The target is a DUF523 domain-containing protein from Thermoprotei.

Target sequence: MKEDSRSRLLVFVAHCILNQNAVVKELAVAKGILKEVVDALAELGVGLIQLPCPETGHAGLKRFWHTREQYDSVGFRRYCYYLAEEAVNTALEYENNGYKVLAVIGIRGSPSCGVTQTTTGWLGGDPRKAGEYNRVEGAGVFMEILREVFESYGLKPAMTDVDVNRLKESATELRRFLGDLICRK

Starting minibinder sequence: GKEYVEVAREKANEILKNWTPKMNLGDAELEVFDYMKDNGYMDLYDKKQYFDVQNVVEEVYYKYKDEYYR

Folding the sequences together gives this model.
Amino acid sequence: MKEDSRSRLLVFVAHCILNQNAVVKELAVAKGILKEVVDALAELGVGLIQLPCPETGHAGLKRFWHTREQYDSVGFRRYCYYLAEEAVNTALEYENNGYKVLAVIGIRGSPSCGVTQTTTGWLGGDPRKAGEYNRVEGAGVFMEILREVFESYGLKPAMTDVDVNRLKESATELRRFLGDLICRK
Amino acid sequence: GKEYVEVAREKANEILKNWTPKMNLGDAELEVFDYMKDNGYMDLYDKKQYFDVQNVVEEVYYKYKDEYYR
Repeated sequence: MKEDSRSRLLVFVAHCILNQNAVVKELAVAKGILKEVVDALAELGVGLIQLPCPETGHAGLKRFWHTREQYDSVGFRRYCYYLAEEAVNTALEYENNGYKVLAVIGIRGSPSCGVTQTTTGWLGGDPRKAGEYNRVEGAGVFMEILREVFESYGLKPAMTDVDVNRLKESATELRRFLGDLICRK
Repeated sequence: GKEYVEVAREKANEILKNWTPKMNLGDAELEVFDYMKDNGYMDLYDKKQYFDVQNVVEEVYYKYKDEYYR
């Protein structure tokens, strides 16, 4: 059987890592991709599986900023479960064929795609107006559901996030994080 | 009873009864919120009312979206 150049290593990435056009109004930090993050992933030789943007799919491109509790609704959760089931089916196909899904990479502080930090503190009012925001420890709604669904199918990829306000530092941290996973202790 | 919930449901059905893939939930929610606020049916700063209305619009949205794809 022929060997080829594939690494057999996969990483799921939050949608906006590869497409800043999906980021909520006024908060995109790059024209398209988060170059520093993508460069780090490319250097490690992993394949990228882009997750859909749960916020765009649920609320649309014209949506306003929301906190975690505003997204923590029956409808958003239902949609996130639908997206998570598609992701786990993809992951299982790879894992069942000798590939490794190393990790899921989120967006630190995101109310949907945060892994280590999310954002809370909405006090009510017109959804078009910014509320007060608190970065807190914990996952965004989509990443919480994704972890639950993966675990329900016996998959436990590592999970982390990148800080879009500190891209160079996040890329360095990501290289170390994934490098350690690839080398196995 | 929650009369505002029934008003929100009626408005959501009016907007979404001819659901197509070009529609999205966020736009529908804003339209229902504006209608309810402008006509005095709800207070957007009452978080219980807010989430009750949000849940109704979501329920109606997915009802019609599911019907469209059957």

Structures and binding changes alike reflect a computer model's assessment of each variant, not measurements.

The first mutation is F51→Y, in helix 3 of the binder, where phenylalanine rests against target residues E69 and W122. Computationally, the variant binds far less favorably than the parent sequence, the best design so far, and F51 stays. The model cannot place the variant reliably, so its contacts are unknown. Tyrosine adds only a hydroxyl group, which suggests that the site lacks either room or a polar partner at the tip of the ring.

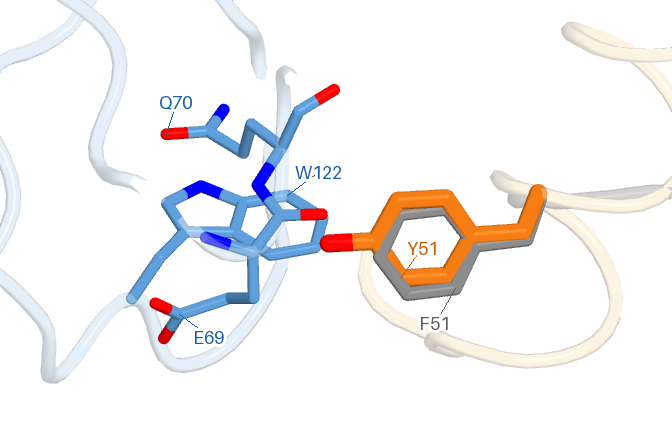
F51→Y is laid onto the parent's pose, with the old side chain gray, the new one orange, and target residues E69, Q70 and W122 blue. Here and below, any dashes link polar atoms that lie close in one sampled model; the text counts only contacts that most of the models share.

L44→H alters a binder loop residue that lies against target G125 and D126 and forms a backbone-to-backbone hydrogen bond with G125. The predicted verdict is a large loss, and leucine is kept. No dependable complex emerges. Histidine has the same backbone groups, but its rigid ring may keep the two chains from approaching closely enough to pair.

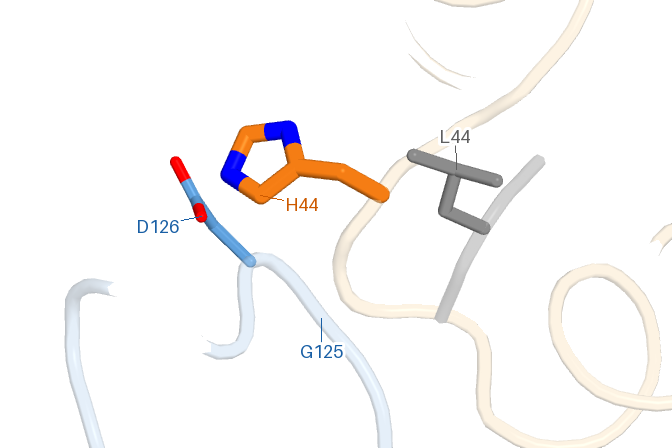
L44→H is shown beside target G125 and D126.

In binder helix 2, D27→N replaces an aspartate that forms a salt bridge with target K62. The mutation is predicted to reduce affinity and is set aside. The bound arrangement is uncertain, but asparagine is nearly the same size as aspartate and is neutral, so lost attraction to the lysine is the likely cause.

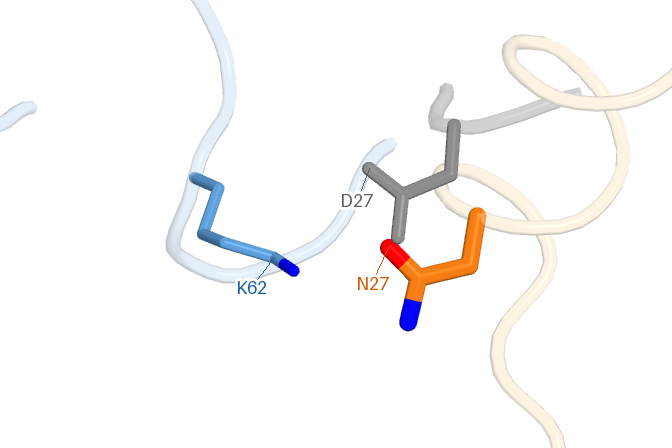
D27→N is shown with target K62.

E58→R reverses a charge in binder helix 3. The glutamate touches target H58 and hydrogen-bonds to target S73 and the backbone of G75. Modelled binding is severely impaired, so E58 remains. The arginine's contacts cannot be assigned. A carboxylate accepts hydrogen bonds whereas arginine donates them, so the new side chain probably cannot serve the same partners.

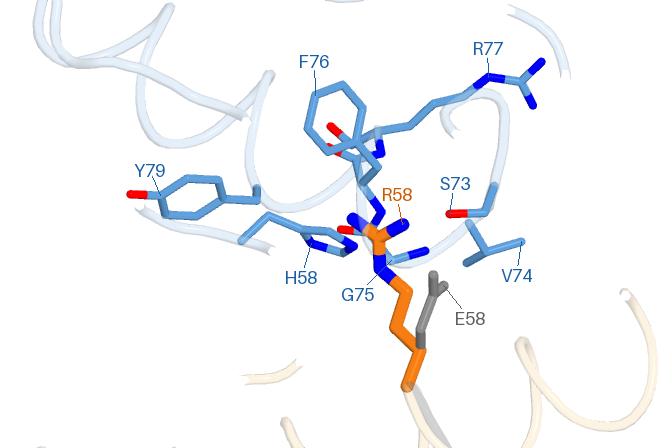
E58→R is laid onto the parent's pose near target H58, S73, G75 and R77.

F51→R puts a flexible, charged side chain in place of the binder ring that meets target E69 and W122. The prediction marks this as probably a much worse binder, and it is dropped. The model offers no trustworthy structure. Although arginine could in principle pair with E69, the result suggests that the fit of a nonpolar ring matters more here.

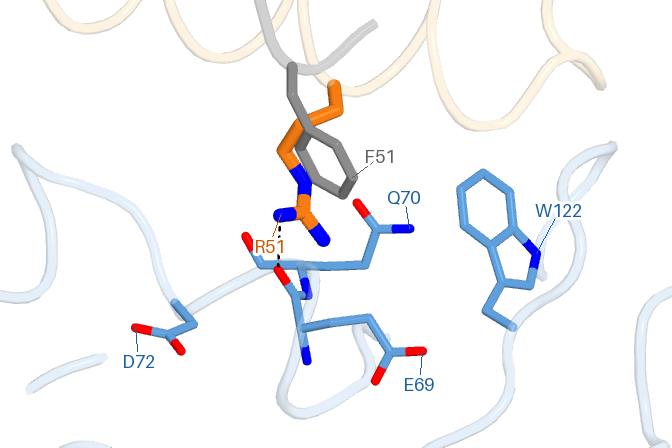
F51→R is shown among target E69, Q70, D72 and W122.

E58→K substitutes lysine for the binder glutamate that engages target H58, S73 and G75. In the computation, this variant compares very unfavorably with the parent sequence, which stands. Its position on the target is unresolved. Like arginine, lysine is positive and cannot accept hydrogen bonds with its charged tip, so the same explanation plausibly applies.

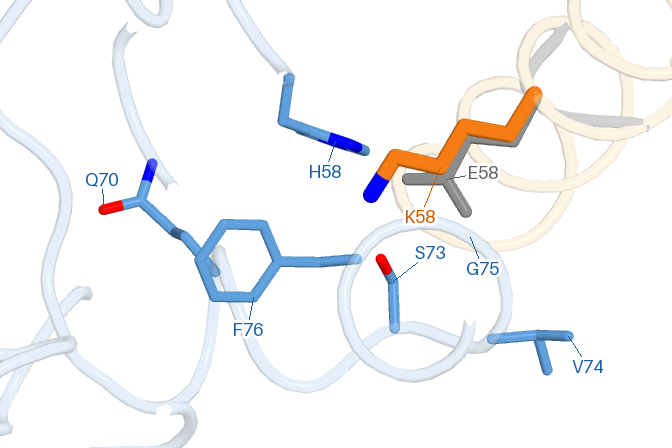
E58→K is laid onto the parent's pose near target H58, Q70, S73 and G75.

D27→E lengthens the binder side chain paired with target K62 by one methylene group. The computed verdict is a gain, and E27 enters the parent sequence. The salt bridge persists, and nearby binder N24 acquires a hydrogen bond to the backbone of target A59. The longer reach may let this segment settle more comfortably. Together with the asparagine result, this suggests that both charge and length matter.

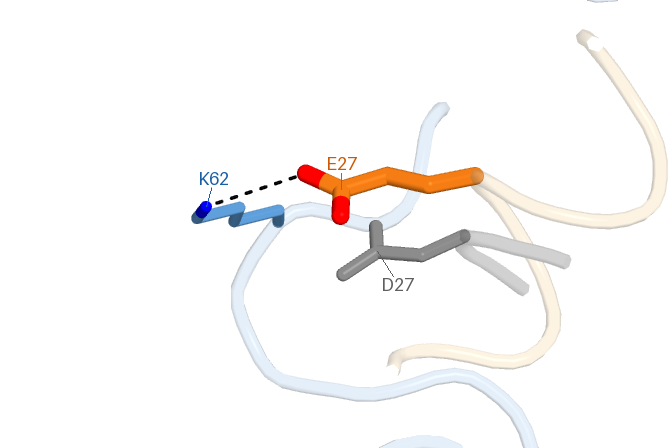
D27→E is shown with target K62.

Y62→D lies in binder helix 3. In the current parent sequence, the tyrosine hydrogen-bonds to target H58 and leans on both H58 and G75. The change sharply reduces predicted affinity, and Y62 is retained. No reliable binding geometry is found. Aspartate is probably too short to reach the histidine or cover the surface beneath the ring.

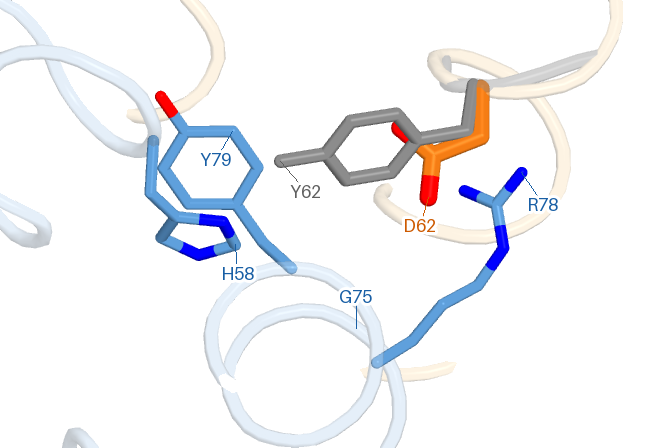
Y62→D is laid onto the parent's pose beside target H58, G75, R78 and Y79.

F51→W enlarges the binder ring that now contacts target E69, Q70 and W122. Binding is predicted to be greatly impaired, so phenylalanine stays. The model does not settle on a convincing complex. Because tryptophan is also aromatic and largely nonpolar, shape seems to be the issue: tyrosine, arginine and tryptophan can all extend farther than phenylalanine.

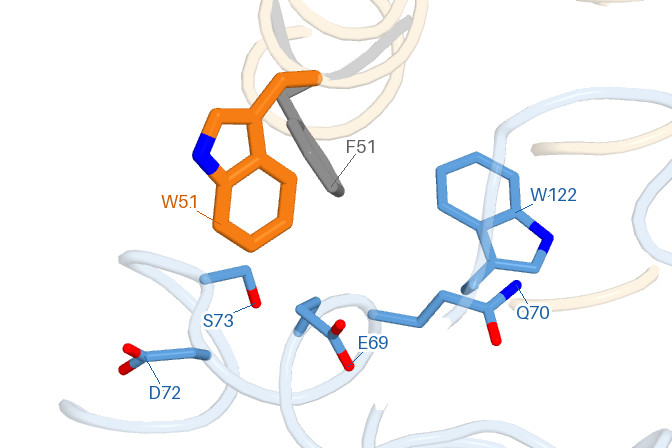
F51→W is laid onto the parent's pose among target E69, Q70 and W122.

L44→F introduces a nonpolar ring where the binder loop meets target G125 and D126 and bonds to the G125 backbone. The variant is expected to be a much worse binder and is not kept. Its contacts remain undetermined. Since polar and nonpolar rings both fare badly, this close approach between loops probably suits leucine's smaller, branched shape.

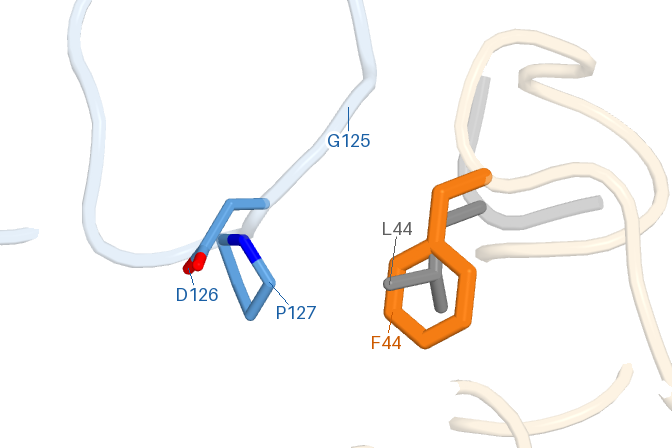
L44→F is shown beside target G125, D126 and P127.

E58→L removes the charge from a binder residue that now hydrogen-bonds to target H58, S73 and the G75 backbone, while also resting against H58 and G75. Computationally, it binds far less favorably than the parent sequence and is discarded. There is no credible bound structure to inspect. Leucine is neutral, so positive charge alone cannot explain the losses at this position, and the missing carboxylate is the likelier common cause.

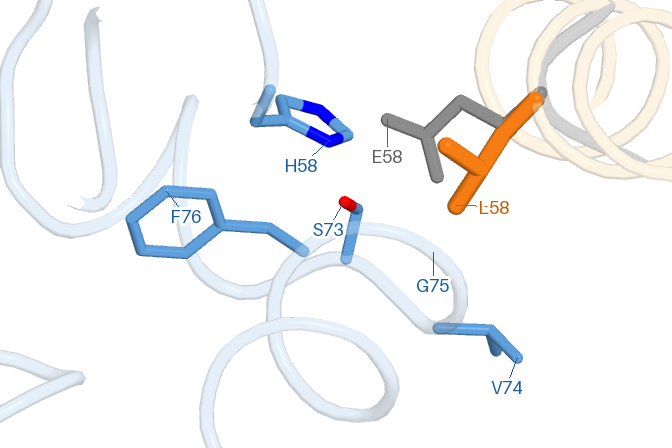
E58→L is laid onto the parent's pose near target H58, S73 and G75.

In binder helix 3, K47→Y replaces a lysine that runs along target W122, L123 and G124 and hydrogen-bonds to the W122 backbone. The predicted verdict is a heavy loss, leaving K47 in place. The variant cannot be positioned with confidence. A slender, flexible chain can presumably follow this target loop in a way that a stiff ring cannot.

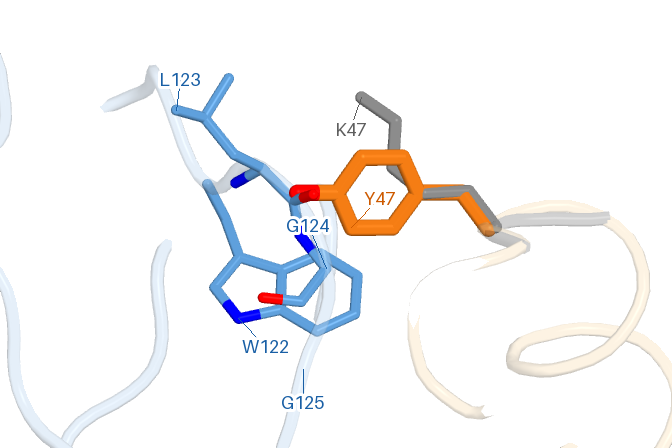
K47→Y is laid onto the parent's pose alongside target W122, L123, G124 and G125.

G26→S adds a small polar side chain in binder helix 2, where glycine only grazes target A59. The mutation strongly enhances predicted affinity and joins the parent sequence. S26 forms a backbone-to-backbone hydrogen bond with A59 and nestles against target R63 and F64. Elsewhere, binder L25 gains contact with A59, and binder Y50 gains a hydrogen bond to target Q70. Serine probably fills a small gap, and by restricting backbone motion it may also steady the start of the helix.

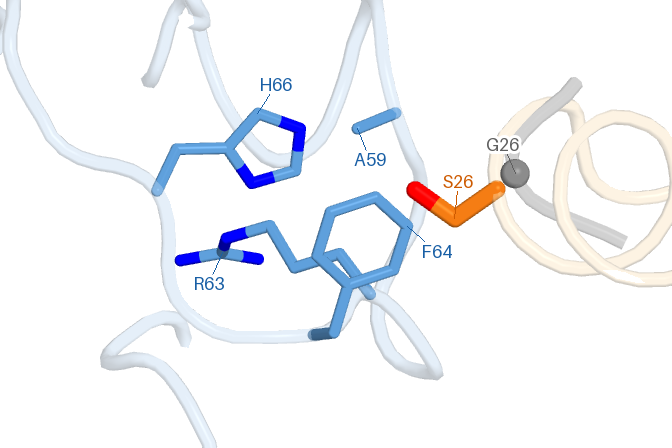
G26→S is shown among target A59, R63, F64 and H66.

N24→Q lengthens the binder loop residue that hydrogen-bonds to the backbone of target A59. Modelled binding is improved, and Q24 is carried forward. The glutamine bonds instead to the backbones of target L61 and K62 and lies against G60 and K62, while binder S26 now also packs against A59. The extra methylene appears to bring the amide within reach of a better site on the target loop.

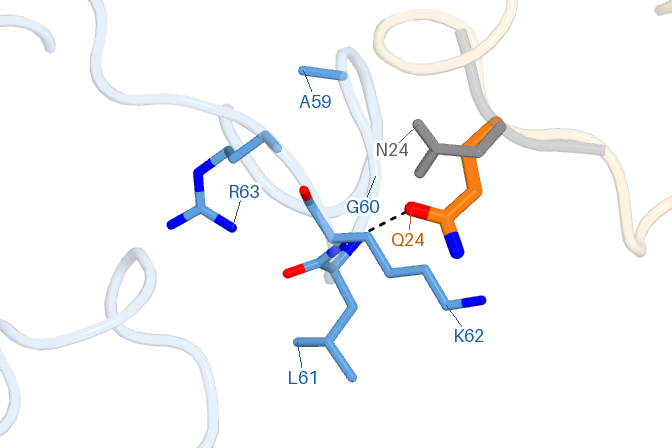
N24→Q is shown beside target A59, G60, L61, K62 and R63.

E58→Y places an aromatic ring where the binder glutamate hydrogen-bonds to target H58, S73 and the G75 backbone. The prediction points to a much worse binder, so the parent sequence keeps E58. Tyrosine touches H58 and G75 but makes none of those hydrogen bonds. Other binder contacts disappear too: L25 with target A59, F51 with target E69, and the Y50 hydrogen bond to target Q70. The glutamate's bonds therefore seem to help align the wider interface, a role that packing alone does not fill.

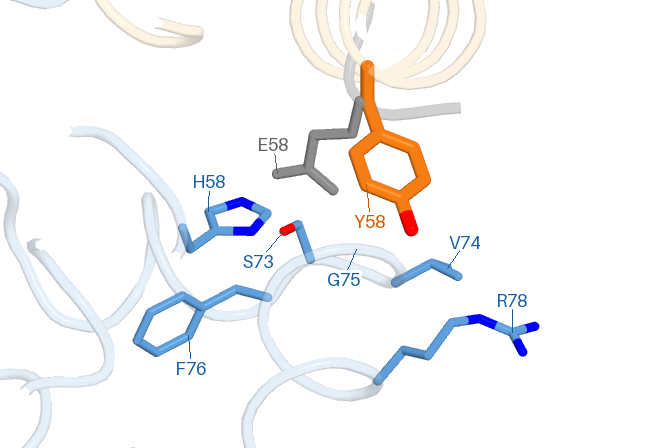
E58→Y is shown near target H58, S73, G75 and R78.

S26→E puts a longer, charged side chain at the binder position that bonds to the target A59 backbone and sits against A59, R63 and F64. Its computed binding is far less favorable than that of the parent sequence, and serine stays. No firm placement is obtained. Despite the positive charge of R63 nearby, a space that accommodates glycine or serine is probably too tight for glutamate.

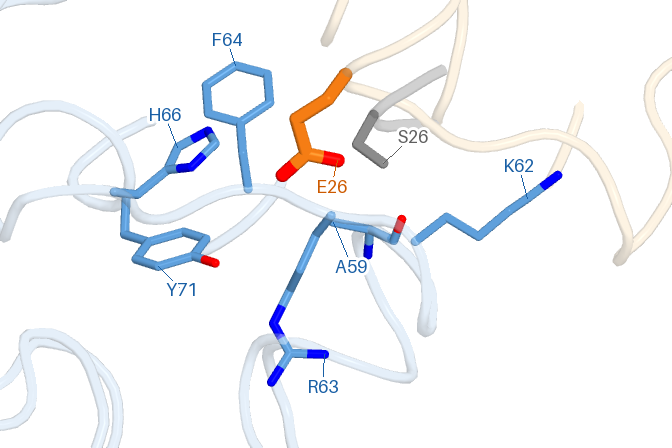
S26→E is shown among target A59, K62, R63, F64 and H66.

Y45→D changes a binder loop residue that lies over target G124 and G125. The predicted verdict is neutral, and the parent sequence retains Y45. Aspartate makes only glancing contact with target L123, G124 and G125. Giving up the ring at so little cost suggests that its packing contributes little, in contrast to the same substitution at binder Y62.

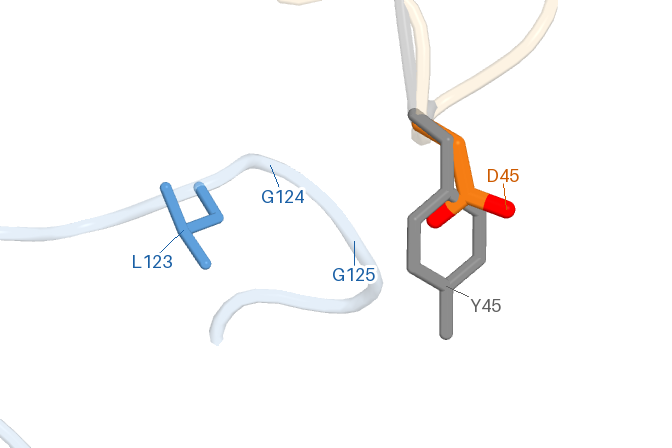
Y45→D is shown beside target L123, G124 and G125.

The best design carries N24→Q, G26→S and D27→E, and is predicted to bind far better than the starting sequence, with a confidently modelled interface.

Final sequence: GKEYVEVAREKANEILKNWTPKMQLSEAELEVFDYMKDNGYMDLYDKKQYFDVQNVVEEVYYKYKDEYYR

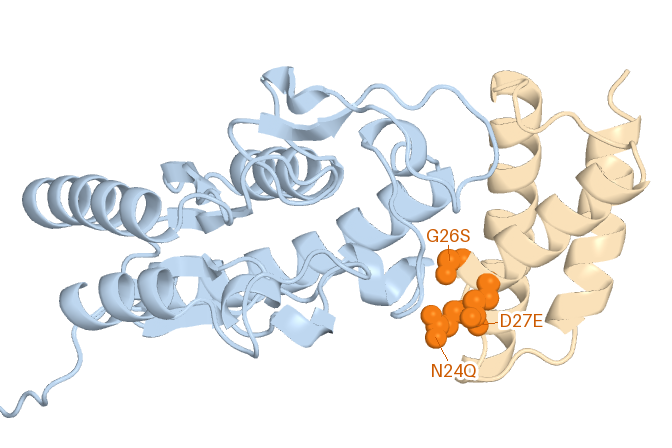
The final complex is shown with the target pale blue, the binder pale orange, and the side chains from N24→Q, G26→S and D27→E as orange spheres.

Against target residues A59 to F64, the predictions favor side chains of closely matched length. These are a glutamine at binder position 24 to reach the target backbone, a small serine rather than glycine or glutamate at 26, and a negative charge at 27, preferably glutamate, to pair with target K62.

Around target H58, S73 and G75, they favor a hydrogen-bonding glutamate at binder position 58 and a tyrosine at 62. Along target W122 to G125, they favor phenylalanine at binder position 51, a flexible lysine at 47 and leucine at 44. Binder L30 and F33 also contact target P127, and binder D34 pairs with target R128, although no variant tests their importance.

The changes to avoid, according to the predictions, are positive or hydrophobic replacements at binder position 58, longer or bulkier side chains at 51, rings at 44 or 47, a neutral amide at 27 and a short acid at 62. Position 45 appears more forgiving, accepting aspartate with little change in predicted binding.